The target is a MoaD/ThiS family protein from the TACK group of archaea, or possibly one domain of it. Its binding site covers a largely nonpolar face of β-strands, the neighbouring loops and the C-terminal tail.

Target sequence: MKEIKVRIYPDLKNVMVIEVNTLSVKEVLETLKDVLKLQGQYVIVKNGKILGDEEYISNHDEITLVPVIEGG

Starting design, a 90-residue helical minibinder: MSELEEFRKKAEEAAENKEELIVFIIVFMQMLLAKRIEKYTLRDLDKLYEALTPRERKGVFDFIDKYAENPKDSKEIYKEIKKKADELVQ

In silico complex, binder last:
Amino acid sequence: MKEIKVRIYPDLKNVMVIEVNTLSVKEVLETLKDVLKLQGQYVIVKNGKILGDEEYISNHDEITLVPVIEGG
Amino acid sequence: MSELEEFRKKAEEAAENKEELIVFIIVFMQMLLAKRIEKYTLRDLDKLYEALTPRERKGVFDFIDKYAENPKDSKEIYKEIKKKADELVQ
């Protein structure tokens, strides 16, 4: 089992430790939406970059969830 | 140096010094775009920046310069980007 550190905009000082089965961005996002009961769409930001679904993070990485703001 | 390259350089510096600042830059650009564009793709910073108007881009540069040298806590930054986004769209 792998662990990651997660922050959720706008509460960037509250770091959560969450267990995940895989480190692919797509599956991590699916897990986090379920565990944290998130509404809407999110992206992962790590080291100043927005990560695509096909990328991977590393065990013990710290990531930030940023909501996708819909226009209109 | 092009304006996009300058933005990219400033964003990289923000990420190296205070990763929280880069998150607020991303959110600030989204707030600006969401007020006038129904759908945009959040793929990378360059795409967000390129979708901004010149006035909005100046607003983003001013925000980066202000908070790169004078870090504040996340609560103050959130209130300021929301206020700035409302002002720039009007």
């Amino acid at each position: 089992m792998k662990e990651i550190k997660v922050r959720i905009y706008p509460d960037l000082k509250n770091v959560m430790v969450i267990e995940v089965n895989t480190l692919s961005v797509k599956e991590v996002l699916e897990t986090l939406k379920d565990v944290l009961k998130l509404q809407g769409q999110y992206v992962i930001v790590k080291n100043g970059k927005i990560l695509g679904d096909e990328e991977y993070i590393s065990n013990h990485d710290e990531i930030t969830l940023v909501p996708v703001i819909e226009g209109g | 140096m092009s304006e996009l390259e300058e933005f990219r350089k400033k964003a990289e510096e923000a990420a190296e010094n205070k990763e929280e600042l880069i998150v607020f830059i991303i959110v600030f650009m989204q707030m600006l775009l969401a007020k006038r564009i129904e759908k945009y793709t959040l793929r990378d910073l360059d795409k967000l920046y390129e979708a901004l108007t010149p006035r909005e881009r100046k607003g983003v540069f001013d925000f980066i310069d202000k908070y790169a040298e004078n870090p504040k806590d996340s609560k103050e930054i959130y209130k300021e980007i929301k206020k700035k986004a409302d002002e720039l769209v009007q």

All structures and outcomes here were computed, and none was measured experimentally. At the start, binder helix 2 lay against target Y9, L12, V45, G48, I50, T64 and V66 and reached the tail at P67 and I69. The following loop and helix 5 added contacts. Each variant was made from the best design so far and compared with it, and all mutations were in the binder.

A15V enlarged a helix 1 residue that grazed target N47 and G48. The interface was predicted to bind about as well as before, and the mutation was not kept. Valine packed against both residues, but extra contact at this edge apparently added little.

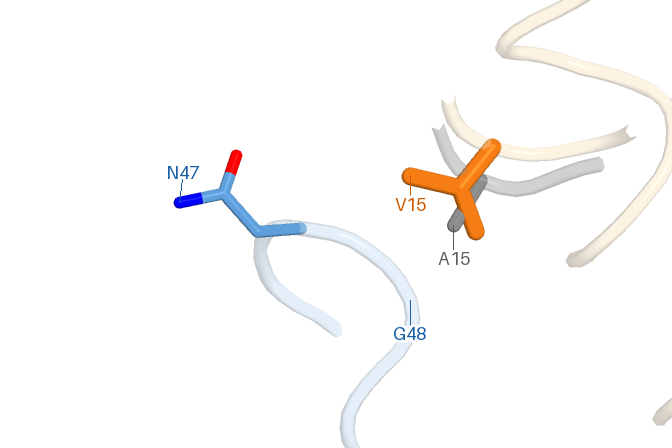
A15V beside target N47 and G48, with the old side chain in gray, the new one in orange and target residues in blue. Throughout, dashed lines are the polar contacts of just the one model drawn; a bond that most other predictions lack is treated as absent in the text.

E19D/I22V/L42P changed loop residue E19, which brushed target R7 and N47, helix 2 residue I22, which rested on target G48, and loop residue L42, which covered target V43, I50 and V68. The model favored complex formation, and this became the best design so far. D19 formed a salt bridge with target R7, V22 stayed on G48, and P42 retained V43 and V68. Binder V23 lost target V66, and binder A34 and Y40 lost hydrogen bonds to the tail. The salt bridge or a proline-stiffened loop may have outweighed these losses, but no mutation was tested alone.

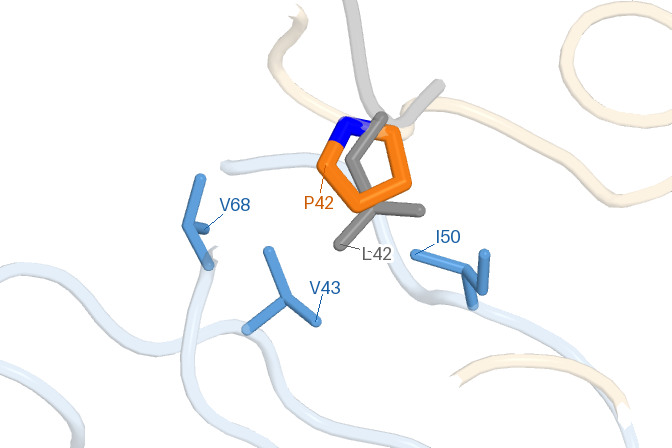
L42P with target V43, I50 and V68.

V22H/F24I/Q30Y altered helix 2, where V22 met target G48, F24 lay on target Y9 and L12, and Q30 packed on target I69 while hydrogen-bonding to the backbone of P67 and I69. Predicted affinity was far lower, and the variant was dropped. It had no reliable placement on the target. Crowding at G48 or loss of the glutamine's hydrogen bonds could have been responsible.

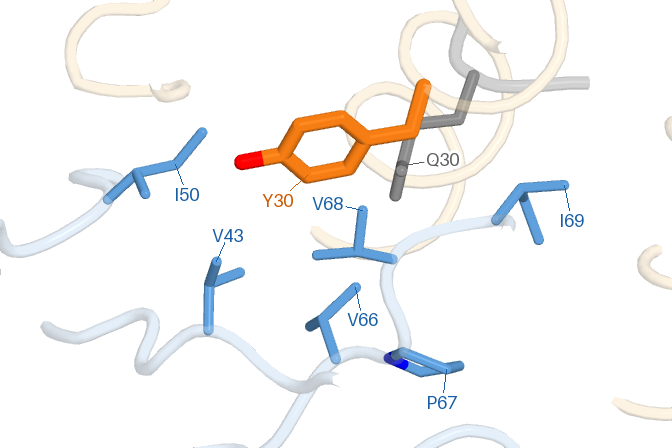
Q30Y with target V43, I50 and V66 through I69.

D19E/V23I/E38R changed D19, paired with target R7, V23, seated on target Y9, L12 and T64, and loop residue E38, which touched target G72 and bonded backbone to backbone with G71. The set was computed to be affinity-neutral and was not adopted. E19 kept the salt bridge, so either acid could reach R7. I23 exchanged Y9 for target V45 and V66. R38 lost G72 but kept the G71 bond, which needs no particular side chain.

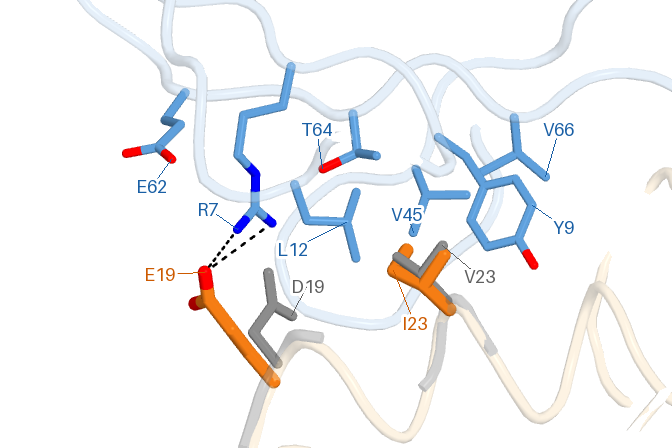
V23I and D19E with target R7, Y9, L12, V45, T64 and V66.

V23L/Q30Y/P42N replaced V23 on target Y9, L12 and T64, Q30 at the tail backbone, and P42 on target V43 and V68. Together they loosened the predicted grip and were discarded. L23 added target V45, but Y30 lay on I50 without the tail hydrogen bonds, and N42 made no lasting contact. New packing by binder A34 on target I69, and by binder R43 on target V43 and I50, apparently did not compensate.

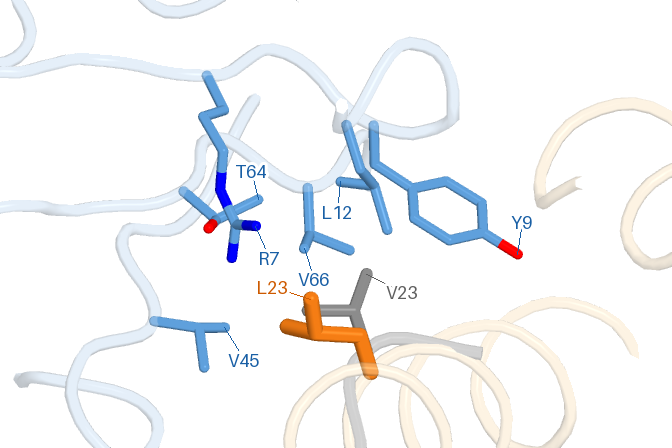
V23L with target R7, Y9, L12, V45, T64 and V66.

I26A shortened the helix 2 side chain that covered target V45 and I50. Binding was predicted to be severely impaired, so I26 stayed. No dependable complex emerged. Alanine probably could not fill the space over these two nonpolar residues, suggesting that I26 was a central anchor.

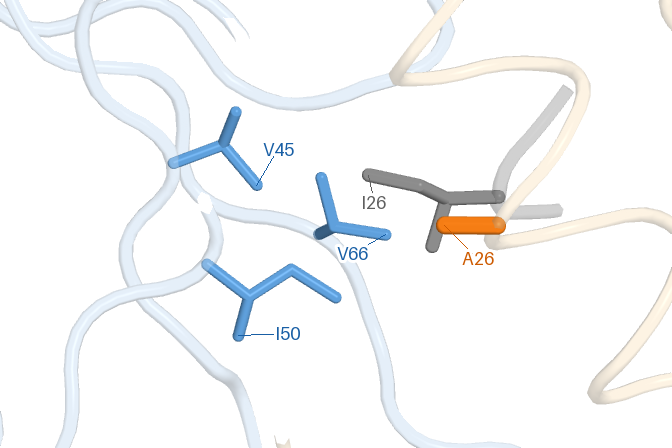
I26A with target V45, I50 and V66.

V27K put a charge on the helix 2 residue packed against target Y9. The interface was predicted to bind far worse, and the mutation was rejected. The model could not settle on a binding arrangement. A long, charged side chain was probably hard to bury where a compact valine had met the aromatic ring.

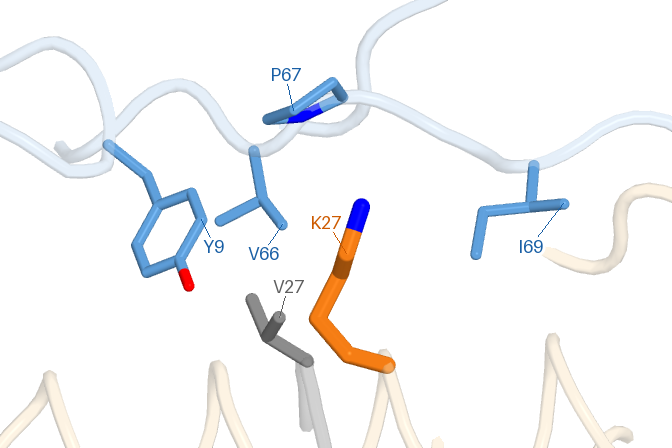
V27K with target Y9, V66, P67 and I69.

V23L alone lengthened the side chain on target Y9, L12 and T64. It seemed to leave predicted complex formation unaffected, and valine was retained. Leucine gave up Y9 and picked up V45, apparently an even trade within a nonpolar patch. This pointed to Q30Y, P42N or both as the likelier cause of the decline with V23L/Q30Y/P42N.

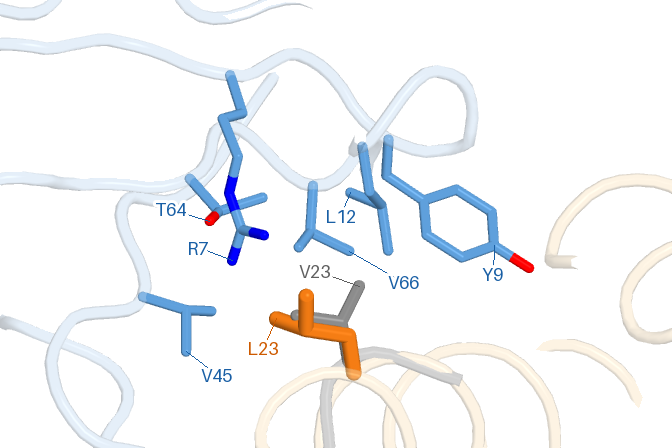
V23L as a single mutation, with target R7, Y9, L12, V45, T64 and V66.

D44W/S74V/Y78L changed loop residue D44, which skimmed target I50, and two helix 5 residues: S74, lightly touching target P10 and L12, and Y78, packed on target Y9. Computed affinity was much lower, and the variant was set aside. Its position on the target was uncertain. Removing the aromatic partner of Y9 was a plausible cause, though the bulky tryptophan or the valine could also have interfered.

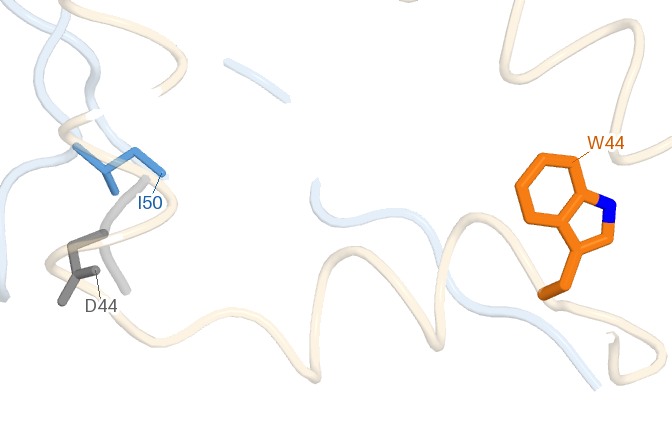
D44W near target I50, with the variant laid onto the earlier design's pose.

V23N placed a polar amide of similar size against target Y9, L12 and T64. It was predicted to reduce affinity and was not kept. Asparagine touched T64 and V66 but lost Y9 and L12. Since leucine had been tolerated, the likely problem was burying a polar group in a hydrophobic patch.

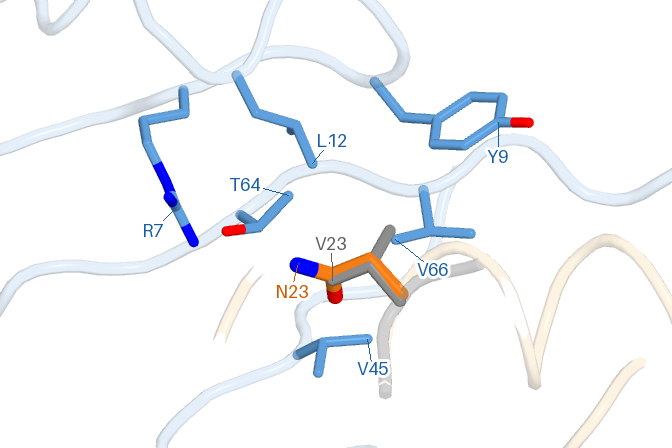
V23N with target R7, Y9, L12, V45, T64 and V66.

A15K/Q30F/E38R changed A15 at the edge of target N47 and G48, Q30 at target P67 and I69, and E38 at target G71 and G72. The combination greatly loosened the modelled grip and was dropped. No trustworthy pose was found. E38R had been tolerated in another set, which cast suspicion on A15K or on Q30F, whose ring cannot make the glutamine's hydrogen bonds.

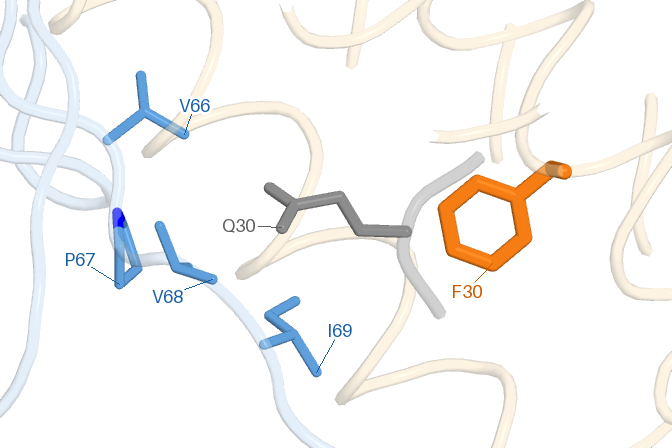
Q30F with target V66, P67, V68 and I69, with the variant laid onto the earlier design's pose.

L45I reshaped a helix 3 residue in slight contact with target G48 and I50. The prediction was a probable wash, and leucine stayed. Isoleucine only grazed I50, while binder P42 gained packing on it. This peripheral position seemed to accept either isomer.

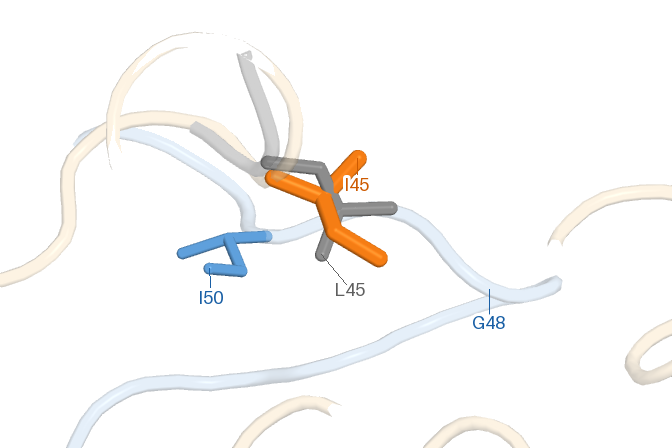
L45I with target G48 and I50.

V27L/I37T/Y78R altered V27 and Y78, both against target Y9, and loop residue I37, which brushed target G71 and G72. The interface was predicted to bind worse, and the set was not carried forward. L27 kept Y9 and added V66 and P67, R78 lay on Y9 and P10, and T37 remained marginal. Binder V23 shifted from target T64 to V66, binder F24 lost target L12, and binder P42 lost target V43. The new side chains may have nudged the binder out of its seat.

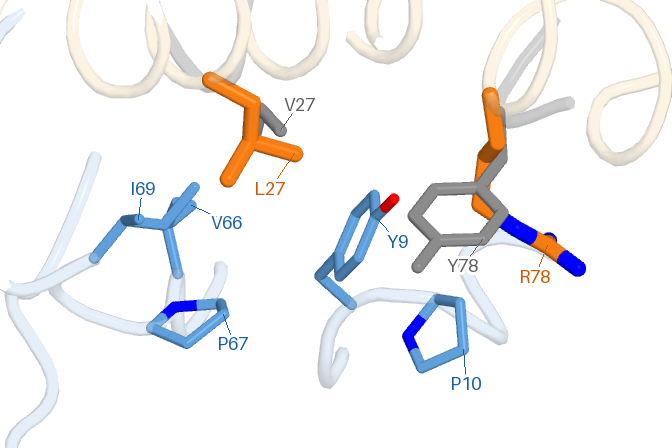
V27L and Y78R with target Y9, P10, V66, P67 and I69.

F24H exchanged the helix 2 ring lying on target Y9 and L12 for a smaller, polar one. Predictions favored complex formation, making this the best design so far. Histidine still packed on Y9 and also hydrogen-bonded to it. Binder V23 moved from target L12 to V45, while binder S74 and K75 settled onto target L12 and P10, respectively. The likely benefit was a ring that suited both the aromatic and polar character of tyrosine.

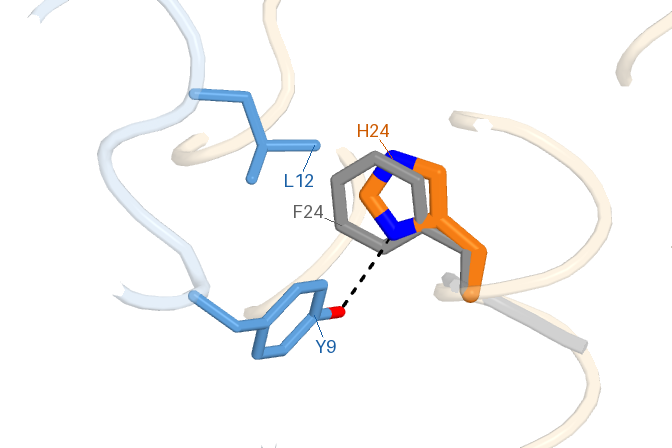
F24H with target Y9 and L12.

E80K reversed the charge of a helix 5 residue with no steady target contact. Predicted affinity was far lower, and E80 was retained. Lysine also stayed clear of the target, yet binder H24 lost its hydrogen bond to target Y9 and binder Y78 lost target P10. An indirect disturbance of helix 5 was possible, but the contacts did not explain so large a drop.

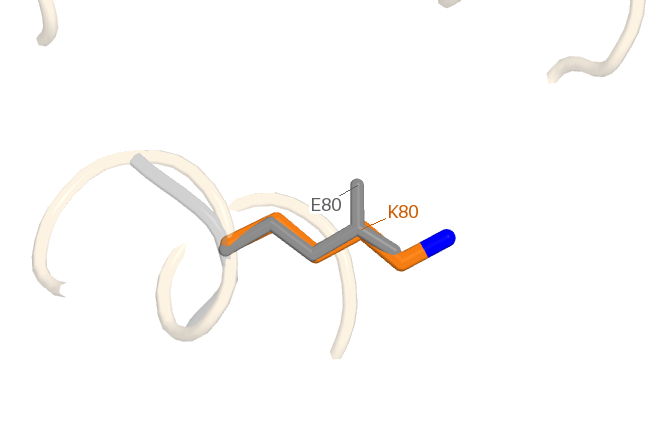
E80K, with no target residue close enough to be drawn.

E20V/R43K/A68K changed E20 in helix 2, which paired with target R7 and packed on L12, loop residue R43, which skimmed target I50, and A68 in helix 4, away from the interface. The set was computed to enhance affinity and became the best design so far. V20 kept L12, K43 remained marginal and K68 made no stable contact. Both binder salt bridges to R7, from positions 19 and 20, disappeared, as did the K75 contact with target P10. Instead, binder K18 made a backbone hydrogen bond to target R7, and binder L45 packed on target I50. A nonpolar neighbour may have suited L12 better, but E20V was not tested separately.

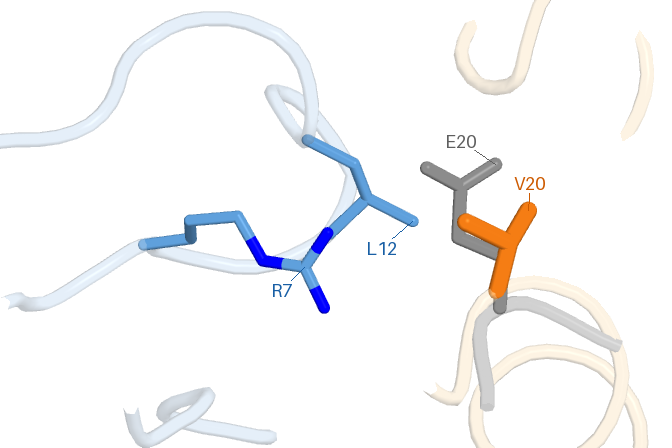
E20V with target R7 and L12.

V27R introduced arginine where valine packed on target Y9. It sharply loosened the predicted grip and was rejected. Arginine kept Y9, reached I69 and hydrogen-bonded to the P67 backbone, and binder A34 and Y40 regained bonds to the tail. However, binder E38, P42 and K75 lost target G71, V43 and D11, respectively. As with lysine, burying a long, charged side chain probably cost more than any new contacts returned.

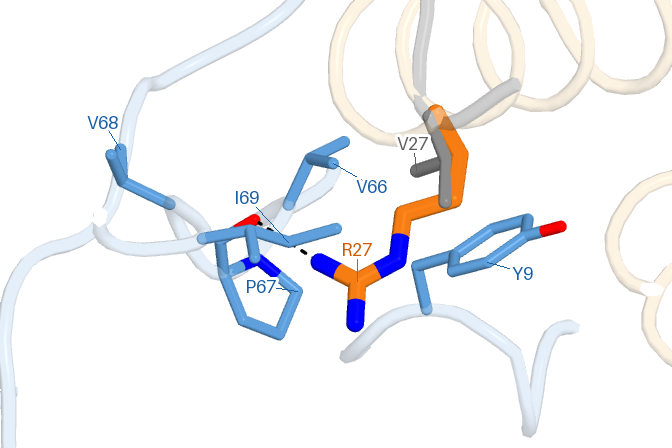
V27R with target Y9, V66, P67, V68 and I69.

The best design overall carried E19D/E20V/I22V/F24H/L42P/R43K/A68K. It was predicted to bind far better than the starting design, with a confidently modelled interface.

Final sequence: MSELEEFRKKAEEAAENKDVLVVHIIVFMQMLLAKRIEKYTPKDLDKLYEALTPRERKGVFDFIDKYKENPKDSKEIYKEIKKKADELVQ

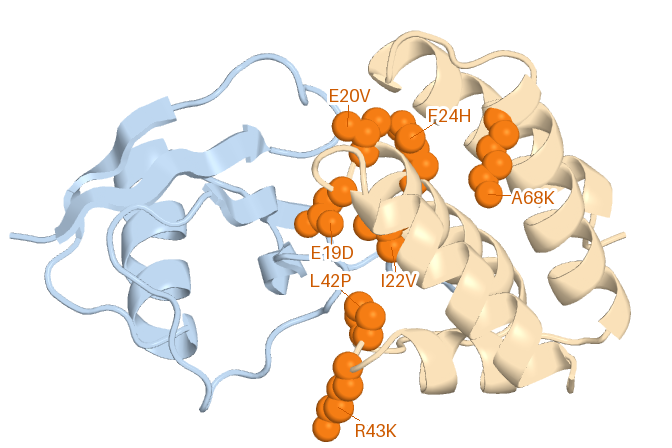
The final complex, with the target in pale blue, the binder in pale orange and side chains that differ from the start as orange spheres.

For this target, the predictions favored a binder helix with a nonpolar core: a large aliphatic residue at 26 over target V45 and I50, a compact valine at 27 against target Y9, and valine or a similar aliphatic residue at 23. Histidine was preferred to phenylalanine at binder position 24, where it both packed on and hydrogen-bonded to Y9. Evidence from combined mutations supported keeping binder Q30 on the tail backbone, Y78 on target Y9, P42 on target V43 and V68, and valines at 20 and 22 against target L12 and G48.

The predictions disfavored shrinking binder position 26 to alanine, placing a positive charge at 27 or asparagine at 23, and reversing the charge at 80. Every variant with an aromatic residue at 30 also fared worse. Salt bridges to target R7 appeared dispensable, and added contacts alone were a poor guide to predicted binding.